# A nanobody against an Eggerthellaceae transcriptional repressor

The surface covered by this nanobody ran from the repressor's arginine-rich N-terminal stretch, along a helix bearing both positive and hydrophobic side chains, to a neighbouring patch of loops and strand.

Target sequence: MERRRTYDTRQKRLVRSVLVQAPDRYFSVDEAHFSLMEAGESVGRTTVYRALEALADDGFAVKVFGPAGGESRYRLAPQASRASGQLLCLVCGRALPLDCGMLDDFAQHVQSHHGFEIDTSRTVLYGRCSDCRSRQPDSSVER

Starting nanobody: EVQLVESGGGLVQAGGSLRLSCVASGITISNDVLAWYRQPPGNERDWVATIDRDIKGYADSVKGRFTVSRDNAKNTLYLQMNSLEPEDTATYYCVDNNYMIWGQGTLVTVSS

This is the structural model for those sequences.
């Protein structure tokens, strides 16, 4: 059983609370920083960045890299008893949790057949979200 | 076996009060990051309250009405819910974010 650390600085705990308050949302550093300012907290952007990185290193958060060199995003780590990957839209940058059991089944197969342990909490599947797929222009000018 | 078990839900009239309890077994929750979430029928899960040592947080919709607290001697997390509204109807979940473990939930129904 893996236990995440809890005796960090007050500023790190404030940043952690941003993720806990919106457990399914991915935050950029600027978005998390803005949330703290809206709550009346005085925490520097660099402190927020370092806290988010530390939370990801500790396993309290999941870090997802943005498309085409875009900024990283962070969310609360998913429930430990369930397989959980992330979906990232390469067009709009929206990140969505993948919380169905099929990723866990796939990870078990990979371990059994290849002796490789997938870290499902850090697994990201890149693609296009339904909104971006439906808004994609069609070259219907020809017909 | 590590478990979180919620209790104290039920049917209550608008304006009433309930206290939810979450008893932990197999772990000690005294310094953990603990939260209450709720899922209204047919809707997505919402954050309700967090307790992280000296930091307590509440969703805007429950501020002034709900109070989160912890009793370390009983290894129990509480949610005191006052001035209940029909919009508070949901299944309420206790979560230990250090272990990322959720309870099975307790249903609260608020009738008008």
């Amino acid at each position: 059983m893996e236990r995440r650390r809890t005796y960090d600085t007050r500023q790190k705990r404030l940043v952690r609370s941003v993720l806990v308050q919106a457990p399914d949302r991915y935050f950029s550093v600027d978005e998390a920083h803005f949330s703290l300012m809206e709550a009346g907290e005085s925490v520097g952007r660099t402190t927020v960045y370092r806290a988010l990185e530390a939370l990801a290193d500790d396993g309290f958060a999941v870090k997802v890299f943005g498309p085409a060199g875009g900024e990283s995003r962070y969310r609360l780590a998913p429930q430990a008893s369930r397989a959980s990957g992330q979906l990232l839209c390469l067009v709009c940058g929206r990140a969505l949790p993948l919380d169905c059991g099929m990723l866990d089944d796939f990870a078990q197969h990979v371990q059994s057949h290849h002796g490789f342990e997938i870290d499902t909490s850090r697994t990201v599947l890149y693609g296009r979200c339904s909104d971006c797929r439906s808004r994609q222009p069609d070259s219907s000018v020809e017909r | 076996e590590v478990q979180l078990v919620e209790s104290g839900g039920g049917l209550v009239q608008a304006g009433g009060s309930l206290r939810l309890s979450c008893v932990a077994s197999g772990i000690t929750i005294s310094n953990d990051v603990l939260a209450w979430y709720r899922q209204p029928p047919g809707n997505e899960r919402d954050w309700v309250a967090t307790i992280d040592r000296d930091i307590k947080g509440y969703a805007d919709s429950v501020k002034g009405r709900f109070t989160v607290s912890r009793d370390n001697a009983k290894n129990t997390l509480y949610l005191q819910m006052n001035s209940l509204e029909p919009e508070d109807t949901a299944t309420y979940y206790c979560v230990d974010n250090n272990y990322m473990i959720w309870g099975q939930g307790t249903l609260v129904t608020v009738s008008s």

Residues are numbered sequentially along each chain, without an antibody numbering scheme. All structures and outcomes here come from prediction, and no affinity was measured.

At the start, the binder's CDR2 loop faced the target's Arg10, Arg13, Leu14 and Arg16, while framework residues covered Val20, Gln21 and Pro23. CDR1 and CDR3 met the target's N-terminal stretch, and CDR3 also reached Phe60, Leu76 and Gln79. Each round altered the binder and was compared with the working design, the best up to that point.

## CDR1 and CDR2 against the arginines

Round 1 put valine in place of Asn31, asparagine in place of Asp32 and proline in place of Arg53. The variant ranked far lower. Asn31 and Arg53 had hydrogen-bonded around the target's Thr6, and Asp32 had formed a salt bridge with its Arg3. Proline may have strained CDR2, but with no reliable pose the cause remained open.

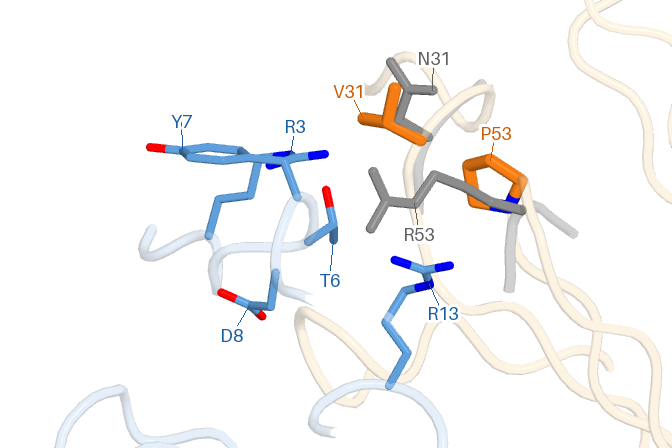
Proline in place of Arg53 and valine in place of Asn31, overlaid on the earlier pose near target Thr6 and Arg13, with old side chains gray, new ones orange and target residues blue. Here and below, any dashes link polar atoms that lie close in one sampled model; only those that persist from model to model count as bonds in the text.

In round 2 came glycine in place of Arg53, threonine in place of Asp54, leucine in place of Ile55 and phenylalanine in place of Tyr99. Predicted binding was greatly impaired, and the nanobody could not be placed with confidence. Asp54 had paired with the target's Arg10 and Arg13, which neutral threonine cannot do, though any of the substitutions could have contributed.

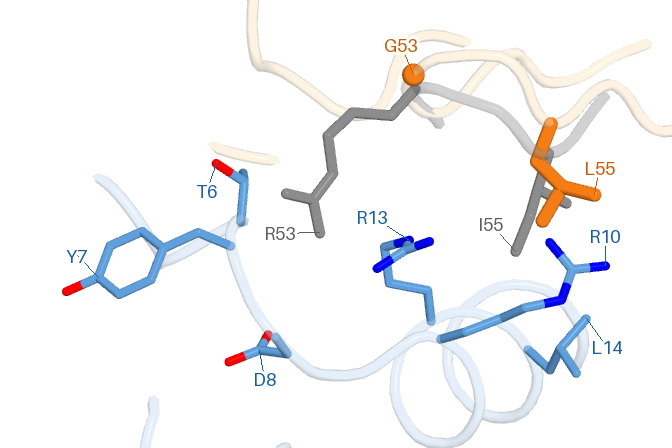
Leucine in place of Ile55 and glycine in place of Arg53, overlaid near target Arg10, Arg13 and Leu14.

Round 3 tried arginine in place of Val33, tyrosine in place of both Thr50 and Asp52, and serine in place of Arg53. This was a much poorer predicted binder, without a dependable pose. Val33 had rested on the target's Arg16, and Asp52 had balanced that arginine's charge. Removing the acid while adding a positive neighbour plausibly created repulsion.

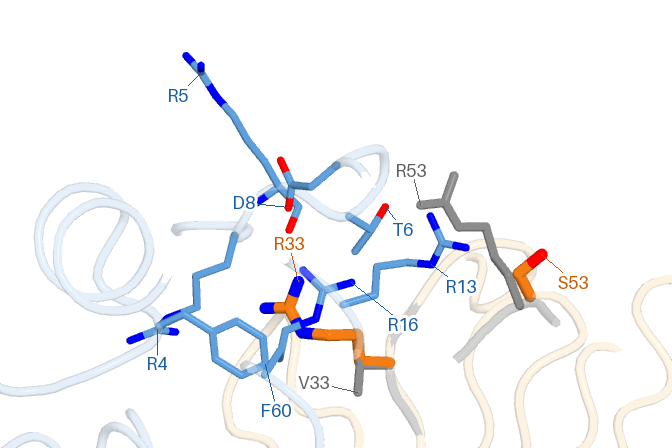
Serine in place of Arg53 and arginine in place of Val33, overlaid near target Arg13, Arg16 and Phe60.

Round 4 combined tryptophan in place of Asp32, leucine in place of Val33, proline in place of Asp52 and serine in place of Asn97. It ranked far lower, with its placement unresolved. The acids that had paired with the target's Arg3 and Arg16 were gone, and smaller serine may not have matched Asn97's packing on the target's Phe60.

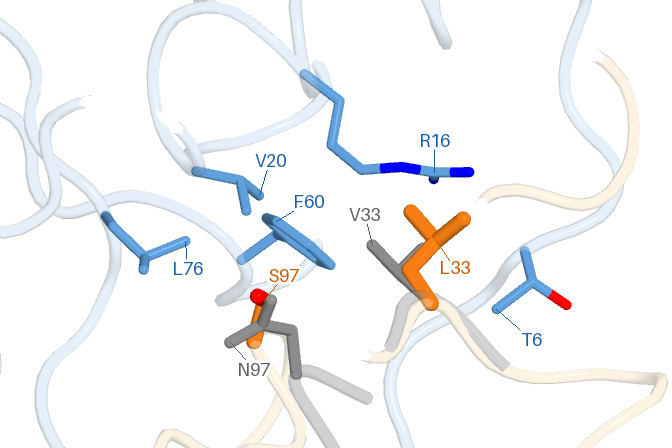
Leucine in place of Val33 and serine in place of Asn97, overlaid near target Arg16, Val20 and Phe60.

## The contacts of CDR3 and CDR2

With asparagine in place of Asp32, glycine in place of Tyr99 and aspartate in place of Met100, round 5 was predicted to impair binding severely. No convincing complex emerged. Tyr99 had covered the target's Met1 and Arg3, and Met100 had lain against its Leu76, Ala77 and Gln79. A short, charged aspartate was probably ill suited to that partly hydrophobic patch.

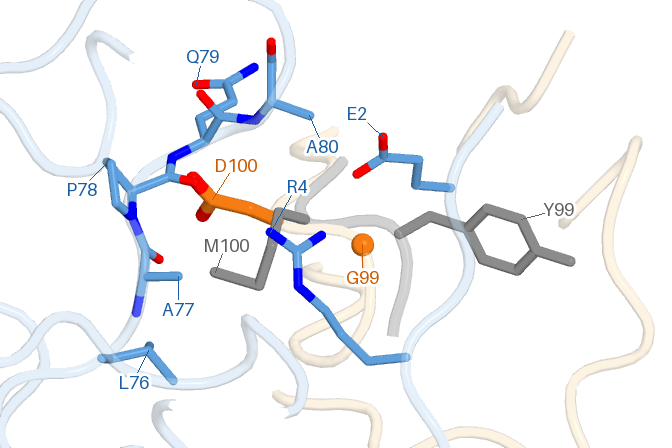
Aspartate in place of Met100 and glycine in place of Tyr99, overlaid near target Arg4, Leu76 and Gln79.

Round 6 introduced glycine in place of Asp32, tyrosine in place of Ile55, and leucine in place of both Tyr99 and Ile101. The result ranked far below the working design. Ile55 had fitted against the target's Arg13 and Leu14, and Ile101 against its Met1. Tyrosine may have fitted the helix less well, but the pose was too uncertain to tell.

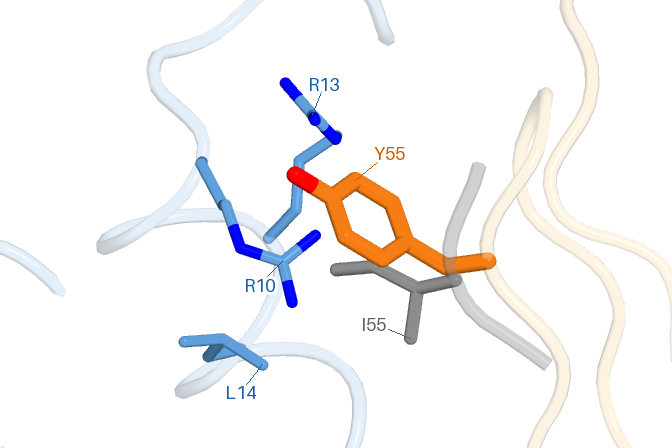
Tyrosine in place of Ile55, overlaid near target Arg10, Arg13 and Leu14.

Round 7 set phenylalanine in place of Asp52 and threonine in place of both Arg53 and Ile55. It gave a far poorer predicted binder and no trustworthy pose. All three original residues had touched the target's Arg13. Losing the acid beside Arg16 and shrinking the hydrophobic side chain beside Leu14 were both plausible costs.

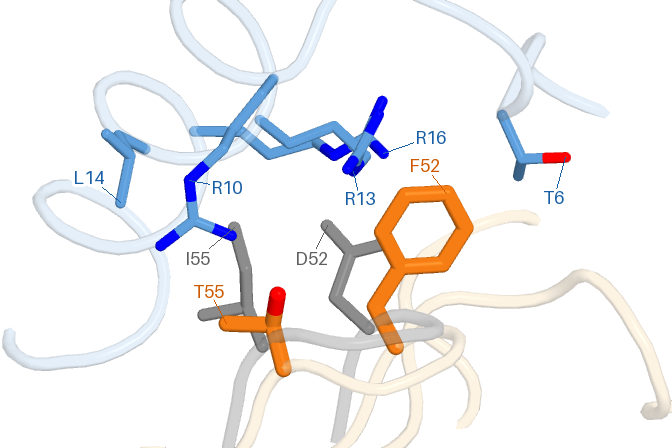
Threonine in place of Ile55 and phenylalanine in place of Asp52, overlaid near target Arg13, Leu14 and Arg16.

Round 8 brought threonine in place of Asn31, glutamine in place of Arg53 and leucine in place of Tyr99. Together they were predicted to improve binding, and the variant became the working design. Gln53 still packed on the target's Arg13 without setting one positive charge beside another, a possible benefit, although earlier neutral replacements had belonged to much poorer variants.

The pose shifted, and Leu99 now lay on the target's Arg4. The hydrogen bonds from binder positions 31, 53 and 99 disappeared, as did Asp32's salt bridge, so these links to the target's N-terminal stretch were evidently dispensable.

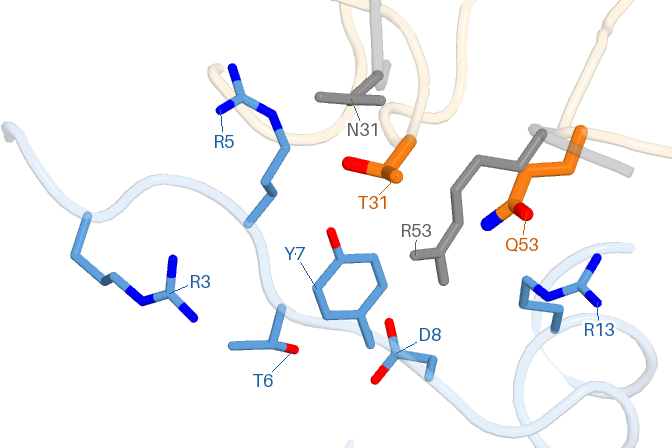
Glutamine in place of Arg53 and threonine in place of Asn31, near target Thr6, Tyr7 and Arg13.

## The rim and the surface around target Val20

Round 9 used threonine in place of Gly26, tyrosine in place of Thr31 and leucine in place of Val95. The ranking was essentially unchanged, and the working design stayed. Leu95 packed more fully on the target's Gln79, but Thr26 and Tyr31 only grazed its Met1 and Arg5. Extra bulk at the rim apparently offered little.

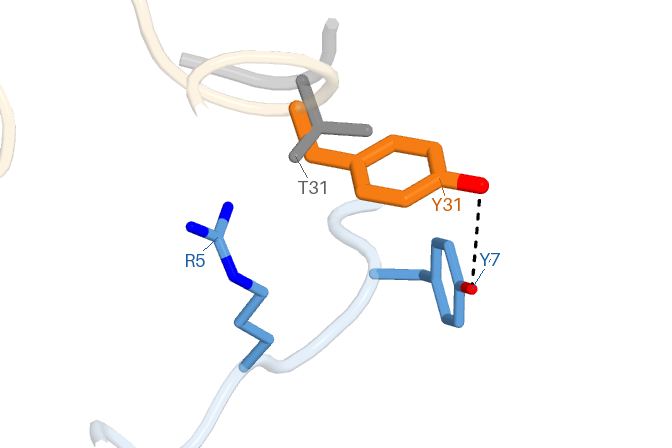
Tyrosine in place of Thr31, near target Arg5 and Tyr7.

Round 10 tested lysine in place of Gly26, isoleucine in place of Thr28, alanine in place of Val33 and valine in place of Thr50. Predicted binding was about level, so none was kept. Ala33 retained the target's Phe60 but no longer reached Arg16 or Val20, while Val50 packed on Val20 as threonine had. New hydrogen bonds from the binder's Thr31 and Tyr37 may have offset the lost packing.

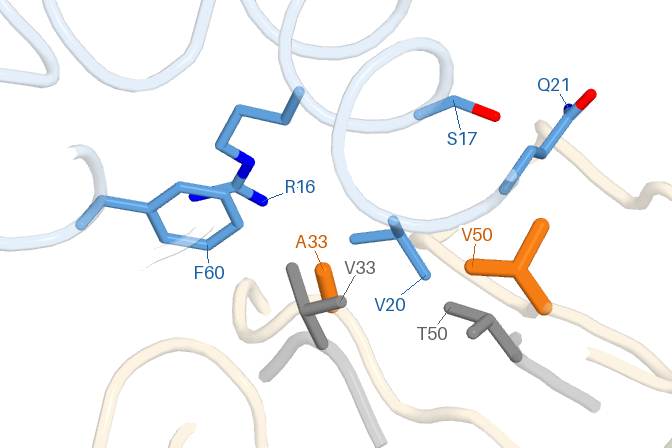
Alanine in place of Val33 and valine in place of Thr50, near target Arg16, Val20 and Phe60.

In round 11, glutamate in place of Gln53, tryptophan in place of Val95, tyrosine in place of Leu99 and asparagine in place of Met100 ranked far lower. Glu53 gained a salt bridge with the target's Arg13, Trp95 packed on its Leu76 and Pro78, and Asn100 hydrogen-bonded to its Ser81. However, the pose moved, separating the binder's Asp54 from target Arg10 and its Val33 from target Arg16. The new contacts seemed to come at the expense of the existing fit.

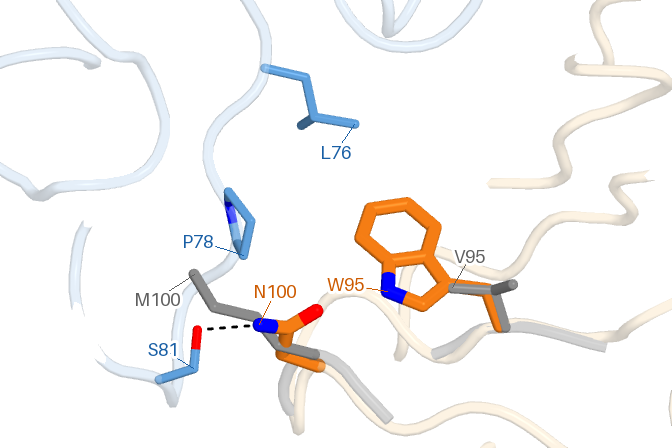
Asparagine in place of Met100 and tryptophan in place of Val95, near target Leu76, Pro78 and Ser81, with the old binder overlaid on the new pose.

Round 12 placed phenylalanine in place of Ile27, isoleucine in place of both Thr28 and Thr50, and leucine in place of Gly57. This better predicted binder became the working design. Ile50 spanned the target's Val20 and Gln21, where threonine had packed on Val20 alone. Leu57 brushed the helix, and Phe27 and Ile28 made no lasting contact.

In the shifted pose, the binder's Tyr37 regained its hydrogen bond to the backbone of target Val20, Asn97 packed on that valine, and Met100 settled on target Leu76. Fuller hydrophobic coverage was a reasonable explanation, though no substitution was tested alone.

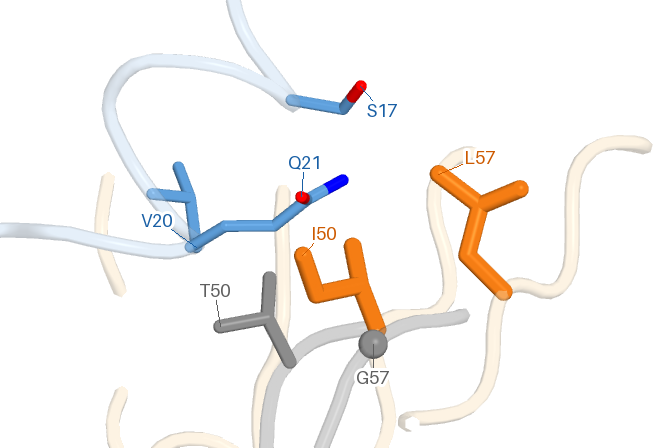
Isoleucine in place of Thr50 and leucine in place of Gly57, near target Ser17, Val20 and Gln21.

Round 13 carried tryptophan in place of Phe27, valine in place of Ile28, glutamine in place of Leu57 and tyrosine in place of Leu99. It ranked lower. Yet Gln57 hydrogen-bonded to the target's Ser17 and Gln21, Trp27 reached its Met1, and Tyr99 bonded to its Arg3 again. These added contacts did not explain the decline.

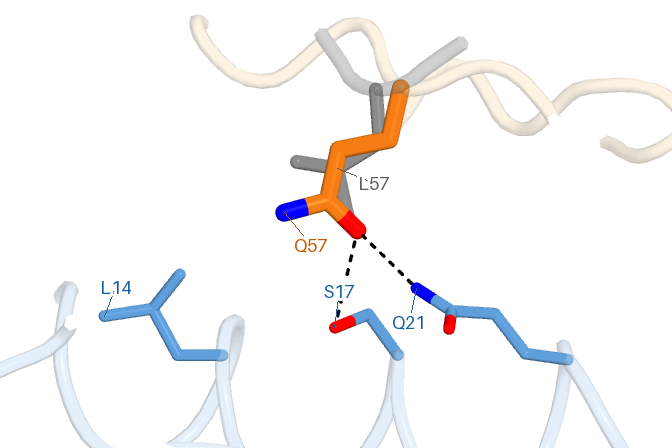
Glutamine in place of Leu57, near target Leu14, Ser17 and Gln21.

## The target's Arg16 and the flanking loops

Round 14 paired histidine in place of Ile29 and threonine in place of Asp32 with tyrosine in place of Asp52. Binding was predicted to be much impaired, and no pose was credible. Neither Ile29 nor Asp32 had held a steady target contact, so suspicion fell on Asp52's salt bridge with the target's Arg16, though CDR1 might also have changed shape.

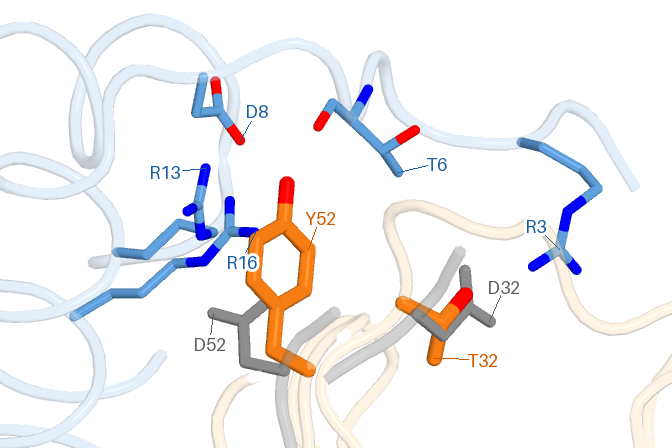
Tyrosine in place of Asp52 and threonine in place of Asp32, overlaid near target Arg3, Arg13 and Arg16.

Round 15 had threonine in place of Ile28, tyrosine in place of Asp52 and valine in place of Leu57. It too ranked far lower. Tyr52 packed on the target's Arg16, Ser17 and Val20 but could not form the salt bridge. The nanobody shifted, Val57 met the target's Pro23, and the binder's Tyr37 lost its hold on Val20 and Pro23. Aromatic packing appeared to be a poor exchange for charge pairing.

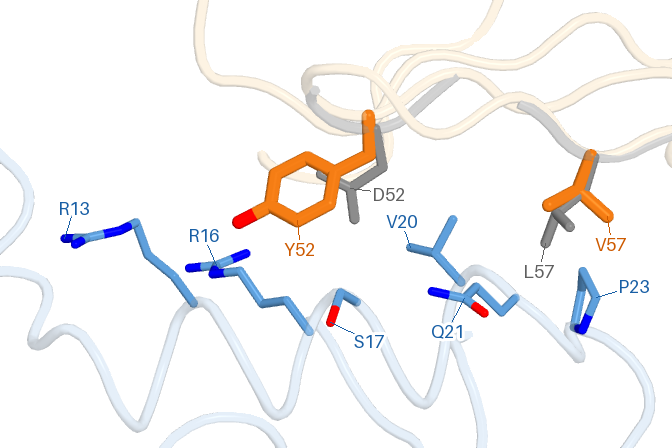
Tyrosine in place of Asp52 and valine in place of Leu57, near target Arg16, Val20 and Pro23, with the old binder overlaid on the new pose.

Leucine in place of Asp52, tyrosine in place of Asn97 and phenylalanine in place of Met100 made round 16 a far poorer predicted binder. Its position on the target was uncertain. Besides the missing acid, the new rings may have fitted badly where Asn97 had met the target's Val20 and Phe60, and Met100 its Leu76 and Gln79.

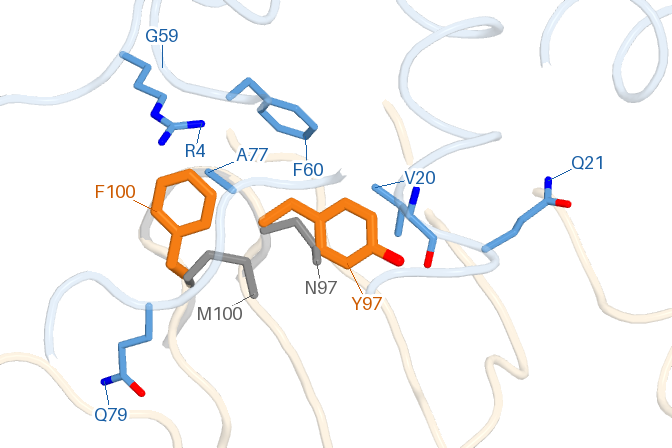
Phenylalanine in place of Met100 and tyrosine in place of Asn97, overlaid near target Val20, Phe60 and Gln79.

Round 17 put isoleucine in place of Phe27, threonine in place of both Ile50 and Lys56, and aspartate in place of Met100. The combination was predicted to impair binding. Asp100 gained a salt bridge with the target's Arg82 and a hydrogen bond to Gln79 but left Leu76, while Thr50 scarcely reached the target's Val20. The polar gains probably did not repay the lost hydrophobic packing.

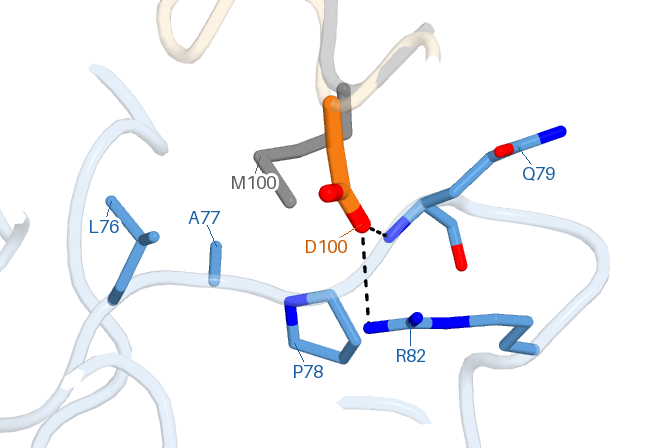
Aspartate in place of Met100, near target Leu76, Gln79 and Arg82.

Round 18 tried leucine in place of Phe27, isoleucine in place of Thr31, phenylalanine in place of Ala35 and asparagine in place of Gln53. It ranked far lower and yielded no reliable pose. Ala35 had just touched the target's Val20, so a ring there may have crowded the interface. Asparagine also shortened the side chain that had packed on the target's Arg13.

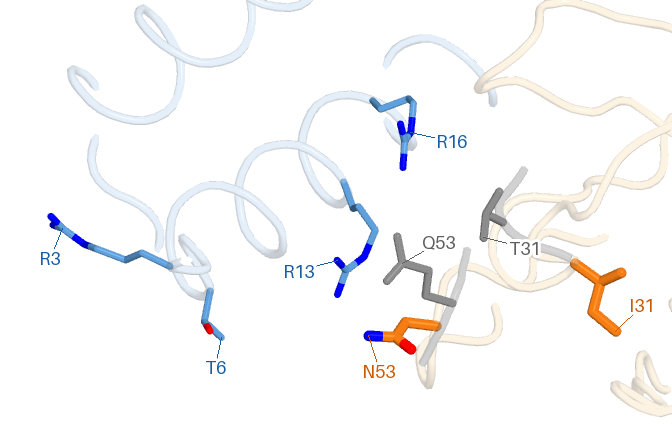
Asparagine in place of Gln53 and isoleucine in place of Thr31, overlaid near target Thr6, Arg13 and Arg16.

## The interface as a whole

The best design came from round 12 and included the substitutions of round 8. It ranked far higher than the start, with a moderately confident predicted interface.

Final nanobody: EVQLVESGGGLVQAGGSLRLSCVASGFIISTDVLAWYRQPPGNERDWVAIIDQDIKLYADSVKGRFTVSRDNAKNTLYLQMNSLEPEDTATYYCVDNNLMIWGQGTLVTVSS

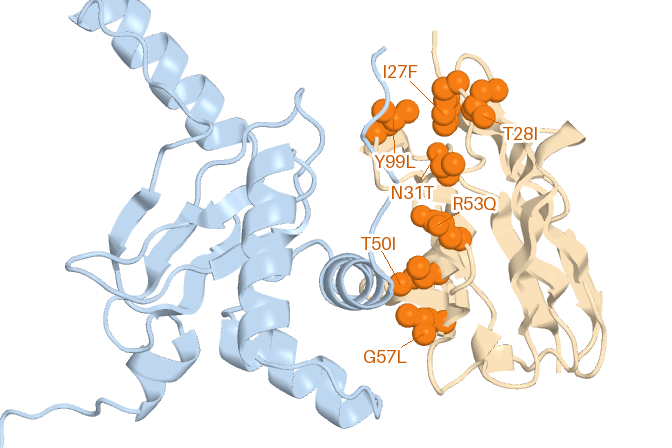
The whole final complex, with the target pale blue, the binder pale orange and side chains that differ from the start as orange spheres.

Because substitutions came in groups, the lessons for single positions are inferences. The predictions favored acids facing the helix's arginines: binder Asp52 against target Arg16 and Arg13, and Asp54 against Arg13. Every variant lacking either acid ranked far lower. Beside them, neutral Gln53 suited the target's Arg13, and Ile55 fitted its Arg10, Arg13 and Leu14.

Further along, the predictions favored aliphatic packing, with binder Ile50 on target Val20 and Gln21, and flexible Met100 on Leu76 and Gln79. The binder's compact Val33 and Asn97 covered target Phe60, while framework Tyr37 and Trp47 held the end of the helix.

The changes to avoid were removing the CDR2 acids, replacing Ile55 or Met100, and introducing rings at binder positions 35 or 97. Extra bonds to the target's N-terminal stretch, or new salt bridges gained at the cost of existing packing, brought no predicted advantage.